The target is YbaB, a conserved DNA-binding protein from actinomycetes, and the sequence used here may be just one domain of it. Its site is mostly helical, with leucines, valines and alanines bordered by charged side chains.

Target sequence: MTEPARRRLDDVRAYADQLQVDLAALVEQGPELARRARAVVATETSPDGLVSVTVGPQGRVVRLDLDPRVFRDRDARRLADLITETIEHAVWTAEDRVVELLSGVADREQVRAVLNGDDERVVDVMHDQLLGRR

The starting design is an 81-residue minibinder that meets the site with two helices.

Starting sequence: DYRSLIFDAAEDFAEVQRLLAEASELLRRADGDGRRRRRRRRRAAADDDGAFSPLLLSSDVEEALMRLRRRLYLALRALLR

Backbone model:
């Protein structure tokens, strides 16, 4: 009879209730948590200790430190690859810290989408969660 | 920008609540009409059995929820930039 429609309506209402909680938390806590998120930094060091990178919350490199031993190895490509890899790890660490900070006021996937600039992914995930893949 | 996005999100949520209330009422009426139709099936009805479709309101609610979710995303982005 109307049981599938009632179940769907109940599911949609539950999702709307969760968004209301998210909205309220964002209004109450959002500005303070955003201030803390903008202050997040992450420092990663390469396995050999020769490269250290510090990045901010949106992946901007704030500091690059090289151990003088890098000048003993004249392989520029290897050094460049090591620096790039260390940056990538630092960016992931900073992102994780921001995601954890904001997990109480926003969905983790939404926070990651904001940090990576992926506006279209956020809409697609919501469509899947609400409309078809529940 | 953040404040206007939060205000608009609150208005989107109010619309969602209104639409959900309408869908709940239409579903309640459809269930009640089902009981009356069983008792009155001997009288024969010019049926409007397709006129009650809570699924149409559910589609409107889903569109409103999508707008609300997008506004929350944009508000979060405004806070973090």
């Amino acid at each position: 009879m109307t049981e599938p429609a009632r179940r769907r309506l109940d599911d949609v209402r539950a999702y709307a209730d969760q968004l209301q909680v998210d909205l309220a938390a964002l209004v109450e806590q959002g500005p303070e948590l955003a201030r803390r998120a903008r202050a997040v930094v992450a420092t990663e060091t390469s396995p050999d200790g020769l490269v250290s990178v510090t990045v901010g919350p949106q992946g901007r490199v704030v500091r690059l430190d090289l151990d003088p031993r890098v000048f003993r190895d004249r392989d520029a490509r290897r050094l460049a690859d090591l620096i790039t890899e260390t940056i990538e790890h630092a960016v992931w660490t900073a992102e994780d810290r921001v995601v954890e900070l904001l997990s109480g006021v926003a969905d983790r996937e939404q926070v990651r989408a904001v940090l990576n600039g992926d506006d279209e992914r956020v809409v697609d995930v919501m469509h899947d969660q609400l409309l078809g893949r529940r | 920008d953040y404040r206007s996005l939060i205000f608009d999100a609150a208005e989107d949520f109010a619309e969602v609540q209104r639409l959900l209330a309408e869908a709940s009422e239409l579903l309640r009426r459809a269930d009640g009409d089902g009981r009356r139709r069983r008792r009155r099936r001997r009288r024969a009805a010019a049926d409007d059995d397709g006129a009650f479709s809570p699924l149409l309101l559910s589609s409107d609610v889903e569109e409103a929820l999508m707008r609300l979710r997008r506004r929350l995303y944009l508000a979060l982005r405004a806070l973090l930039r």

All structures here are predicted, and every change in binding is judged by computation, with no laboratory test. Each design mutates the template, meaning the best binder so far. Mutations always belong to the binder, and target residues are labelled as such.

## Design 1

Binder R69 forms salt bridges with target D22 and D107, L20 rests on target R13, L72 meets target L23, and A10 grazes it. What does A10L/L20G/R69L/L72N do?

Result: It is predicted to impair binding severely. L10 gains contact with target L23 and L69 lies against target Y15, L19 and M126, but the salt bridges vanish, and G20 and N72 hardly reach the target. Lost charge pairing and packing probably both matter, and glycine tends to weaken helices.

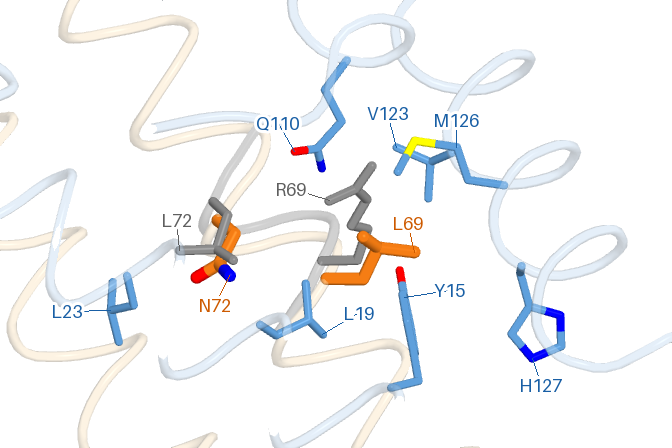
R69L and L72N near target Y15, L19, L23 and M126, with old side chains gray, new ones orange and target residues blue. These views use one predicted model apiece and draw its polar contacts as dashes; the text follows the consensus of the predictions, so the two can differ.

## Design 2

Binder F13 touches target A16 and Q20, L76 sits against target V111 and V114, and R38 and L55 have no steady partners. How does F13Y/R38Y/L55M/L76E fare?

Result: It ranks worse. Y13 keeps only target Q20, while E76 leaves the valines, touching target L26 and hydrogen-bonding to Q110. A charge in this nonpolar patch is a plausible cost.

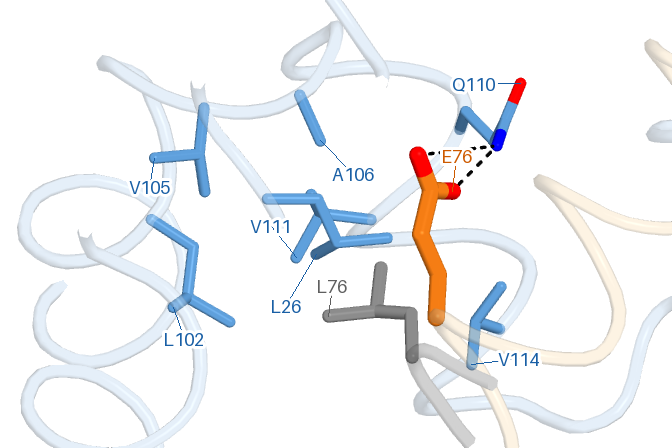
L76E with target L26, Q110, V111 and V114.

## Design 3

Binder Q17 brushes target D17 and Q20, L20 leans on target R13, and R38 has no lasting contact. What happens with three histidines, Q17H/L20H/R38H?

Result: The change is expected to hurt badly. H20 hydrogen-bonds to the backbone of target L9, but binder S24 loses its bond to target R13, and binder R69 its salt bridge to target D22. The polar ring may fit less well than leucine, though the mutations cannot be separated.

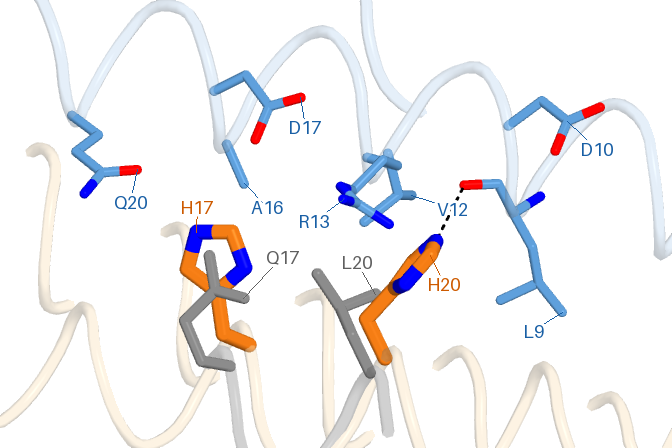
L20H and Q17H beside target L9, R13, D17 and Q20.

## Design 4

Binder I6 lies against target L23, L26 and V27. F13 meets target A16 and Q20, Q17 skims the surface, and R69 has its salt bridges. Where does I6R/F13E/Q17S/R69V land?

Result: It ranks far worse, and the model cannot place the binder with confidence. With no contacts to read, we can only suspect the charges replacing nonpolar side chains and the loss of R69.

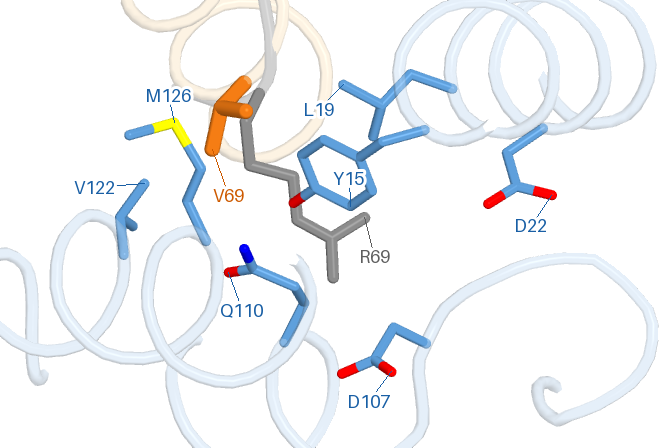
R69V with target L19, D22, D107 and M126.

## Design 5

Binder L80 touches target A34 and L102, and its backbone bonds to target Q58. V16 just reaches target A16, and R38 has no steady partner. What about V16Q/R38M/L80Y?

Result: The set is predicted to impair binding. Y80 trades those partners for target A37, R38, V98 and L115, while Q16 and M38 make no steady contact. The ring finds plenty to touch, so contacts alone do not explain the decline.

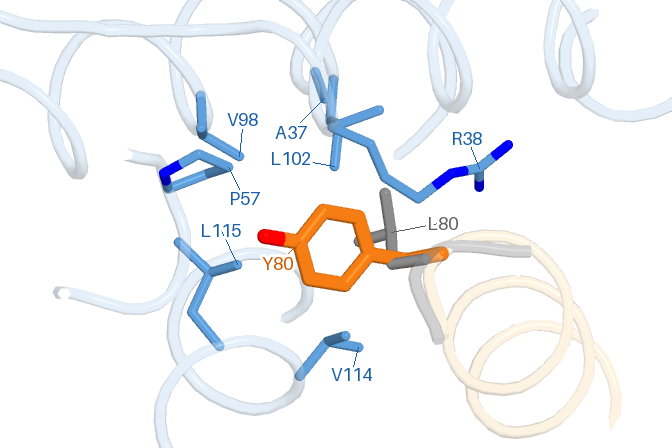
L80Y among target A37, R38, V98, L102 and L115.

## Design 6

Binder Y73 spreads across target Q110, A113, V114 and V122 and hydrogen-bonds to D119, while binder L68 meets target L19. What is the effect of L68F/Y73N?

Result: Predicted binding is about the same, and the template stays. N73 keeps target V114 and hydrogen-bonds to Q110, while F68 adds target L23. Either the tyrosine is dispensable or the two changes offset each other.

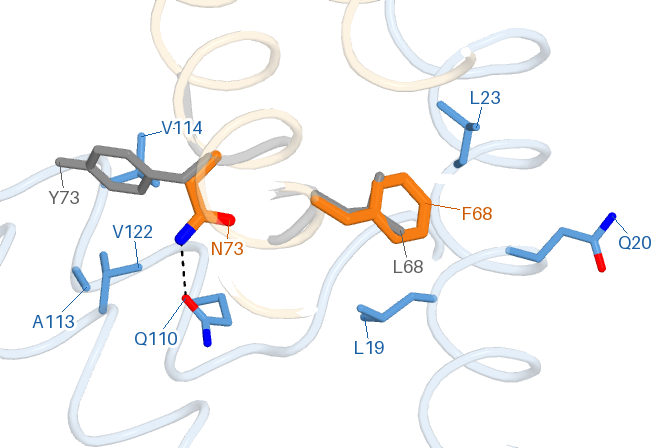
Y73N and L68F with target L19, L23, Q110 and V114.

## Design 7

Binder A30 has no steady contact, A75 grazes target L26, and R69 pairs with target D22 and D107. How does A30M/R69Q/A75E compare?

Result: It is expected to hurt. Q69 hydrogen-bonds to target Y15 and Q110 but cannot form salt bridges, and M30 and E75 offer little. Leucine, valine and glutamine at 69 have each accompanied a decline, suggesting that the positive charge matters.

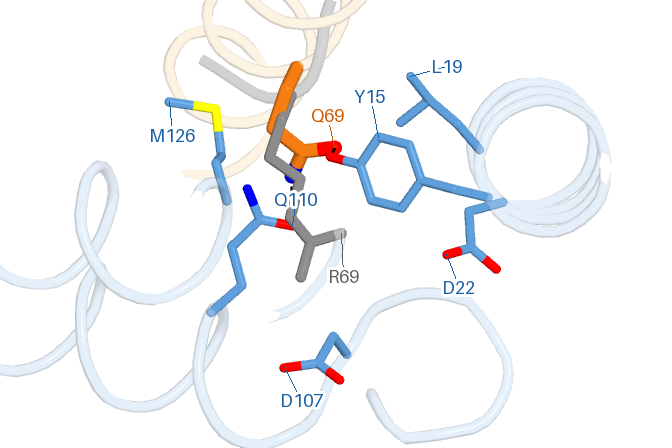
R69Q near target Y15, D22, D107 and Q110.

## Design 8

Binder S58 only brushes target R8 and V12, Y73 covers the patch around target V114, and L76 touches target V111 and V114. What comes of S58I/Y73N/L76I?

Result: This set is predicted to improve binding and becomes the template. I58 nestles among target A5, R8, L9 and V12, N73 again bonds to target Q110, and I76 turns to target L26. Since Y73N appeared in a neutral design, the added nonpolar packing at 58 is a likely contributor, though it is not isolated.

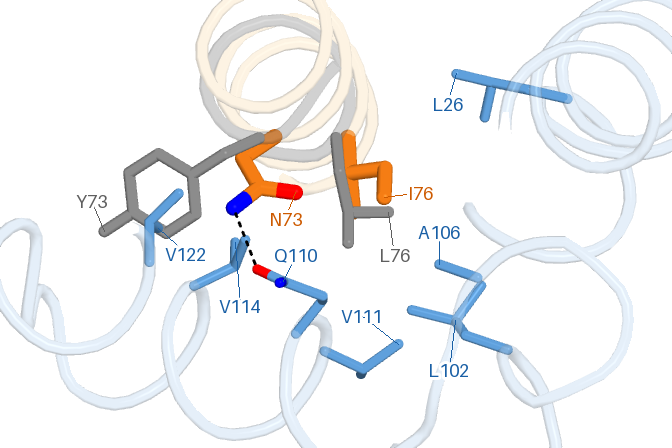
Y73N and L76I with target L26, Q110, V111 and V114.

## Design 9

Binder A9 and A10 skim target L23, L27 touches target T2, A5, R6 and L9, and L55 meets target A5. What does A9F/A10I/L27V/L55I bring?

Result: The ranking is essentially unchanged, so the template holds. F9 engages target L23 and I55 keeps target A5, but V27 retains only target R6 and L9, and binder Y2 and I6 lose contacts. Gains and losses may cancel.

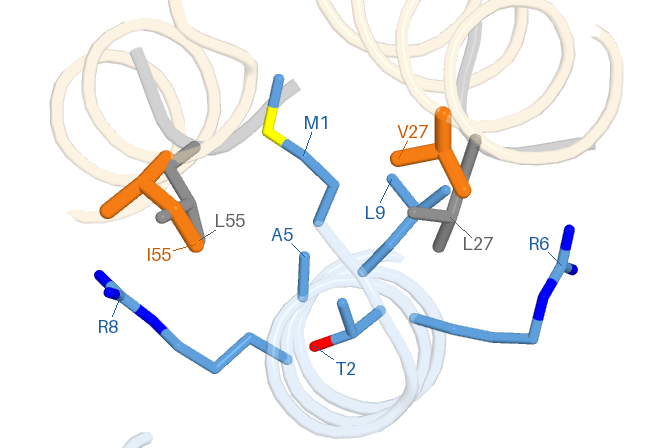
L27V and L55I beside target T2, A5, R6 and L9.

## Design 10

Binder F13 meets target A16 and Q20, L27 lies along the target's first helix, A30 grazes target T2, and G34 has no steady partner. How does F13K/L27D/A30I/G34E do?

Result: It ranks better, and all four mutations carry forward. K13 lies against target Q20 and L23, D27 and I30 touch target M1, and E34 brushes it. These modest contacts hardly explain the gain. Replacing glycine may steady the helix, and acids may suit the nearby target arginines.

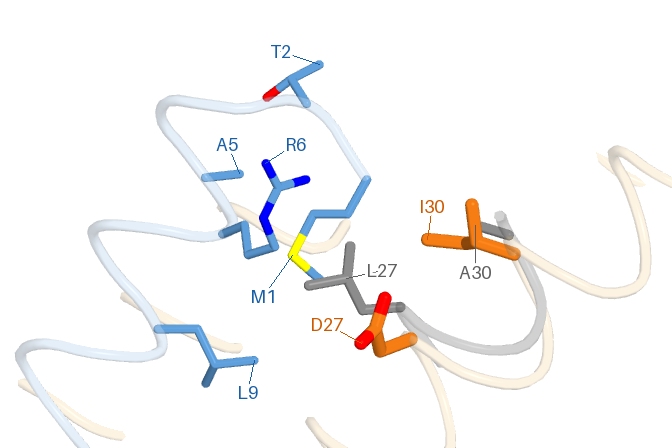
L27D and A30I near target M1, T2, R6 and L9.

## Design 11

Binder S59 hydrogen-bonds to target R8. L79 touches target G30, P31 and A34, and its backbone bonds to target R38. What follows from S59D/L79I?

Result: The pair is expected to hurt. D59 forms a salt bridge with target R8, but I79 keeps only target A34, and binder Y2 and I6 lose contacts. The new charge pair apparently fails to repay the lost packing.

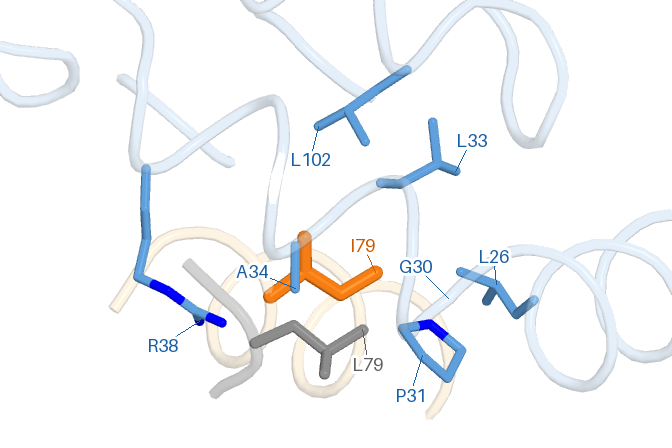
L79I with target G30, P31, A34 and R38.

## Design 12

Binder K13 meets target Q20 and L23, L55 meets target A5, and I76 meets target L26. R77 touches target V114 and pairs with D119. How is K13E/L55F/I76S/R77W judged?

Result: It is predicted to impair binding. E13 and F55 keep their partners, S76 bonds to the backbone of target V105, and W77 spreads from target Q110 to Q129. However, the salt bridge goes, and binder M66 and R69 lose target M126. As in design 2, a polar residue at 76 may be costly.

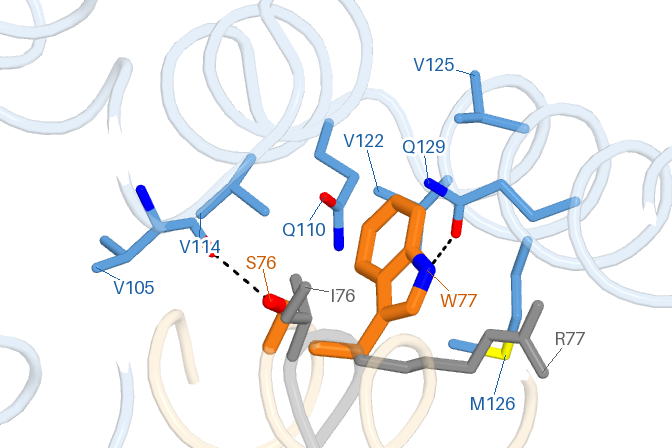
R77W and I76S with target V105, V114, M126 and Q129, the old binder laid onto the new pose.

## Design 13

Binder L55 rests on target A5, and L79 on target G30, P31 and A34. What do we get from L55V/L79I?

Result: This design ranks worse. V55 scarcely reaches target A5, and I79 loses target P31 and the backbone bond to R38. In this pose, side chains that branch closer to the backbone seem to fall short of leucine's reach.

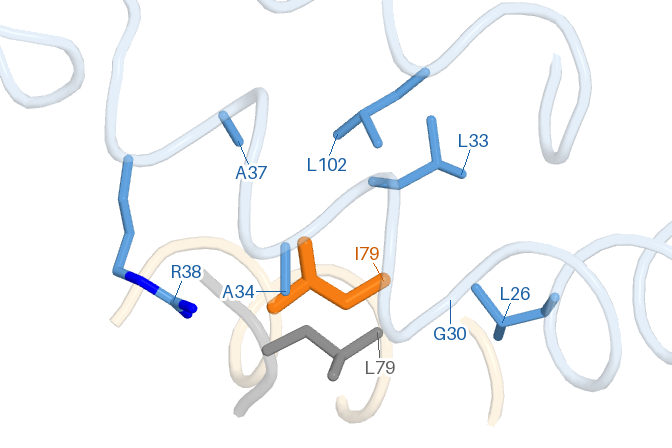
L79I beside target G30, A34, R38 and L102.

## Design 14

Binder A23 touches target L9, I58 sits among target A5, R8 and L9, and L80 meets target A34 and L102. What does A23Q/I58E/L80I change?

Result: The changes are expected to hurt. Q23 keeps target L9, and I80 moves to target L115 and Q58. E58 gains a salt bridge with target R8 but gives up target A5 and L9, which fits a preference for nonpolar packing at 58.

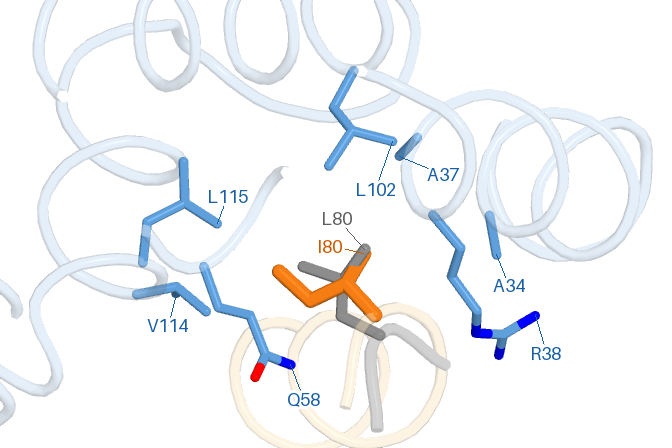
L80I with target A34, Q58, L102 and L115.

## Design 15

Binder L20 leans on target R13, and A75 just reaches target L26. How does enlarging both, with L20F/A75L, turn out?

Result: It ranks below the template. F20 spans target L9, V12, R13 and A16, and L75 engages target L26, but binder Y2, I6 and S24 lose contacts. With glycine, histidine and phenylalanine all in poorer designs, position 20 may need leucine's size and shape.

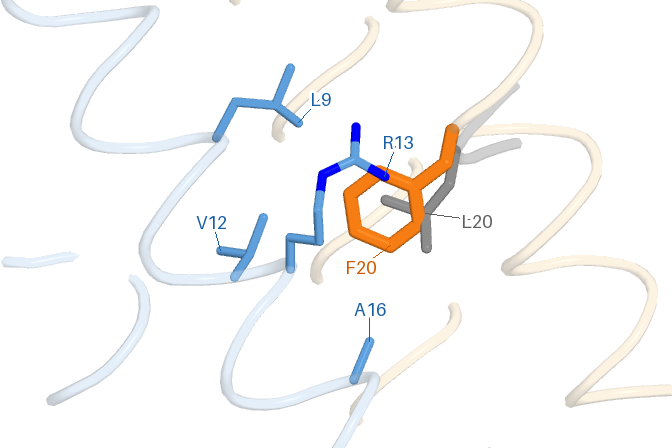
L20F with target L9, V12, R13 and A16.

## Design 16

Binder A23 touches target L9, while L79 meets target G30, P31 and A34 and bonds to target R38 through its backbone. What does A23L/L79I do?

Result: It is predicted to improve binding and becomes the template. The pose shifts: L23 lies against target V12 and R13, I79 meets target A34 and L102 and keeps the backbone bond, and binder Y2 moves to target A34 and R38. L79I featured in two poorer designs, so A23L probably makes the difference, perhaps through a pose that accommodates isoleucine.

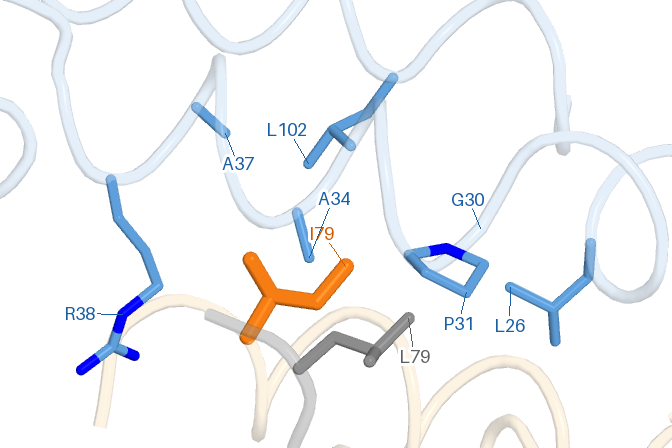
L79I near target P31, A34, R38 and L102.

## What the target wants

Design 16 is the best overall, ranking far better than the start with a confidently predicted interface. It carries F13K/A23L/L27D/A30I/G34E/S58I/Y73N/L76I/L79I.

Final sequence: DYRSLIFDAAEDKAEVQRLLAELSELDRRIDGDERRRRRRRRRAAADDDGAFSPLLLISDVEEALMRLRRRLNLAIRAILR

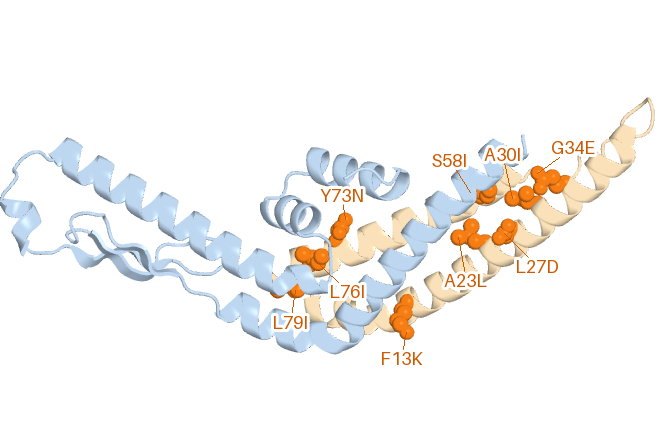
The whole final complex, with the target pale blue, the binder pale orange and side chains that differ from the start as orange spheres.

The predictions favor medium-sized nonpolar side chains along both binder helices. On the first, I6 meets target L26, G30 and P31, L20 meets target A16, and L23 meets target V12 and R13. On the second, I58 covers target A5, L9 and V12, L72 meets target L23, and I76 sits among target V105, V111, V114 and L115. Binder I79 and L80 close the interface around target A34 and R38.

They also favor complementary charges beside this packing. Binder R69 pairs with target D22, R77 with target D119, and E62 with target R8. In the final pose, binder D27, D31 and E34 all pair with target R6. Position 73 tolerates a small polar asparagine.

The predictions argue against removing R69, putting polar residues at 6, 58, 72 or 76, and replacing L20 with glycine or a ring. These are inferences, since every design changes several positions. Extra bulk or a new salt bridge does not ensure a better ranking, and a mutation such as L79I has to be judged with its companions.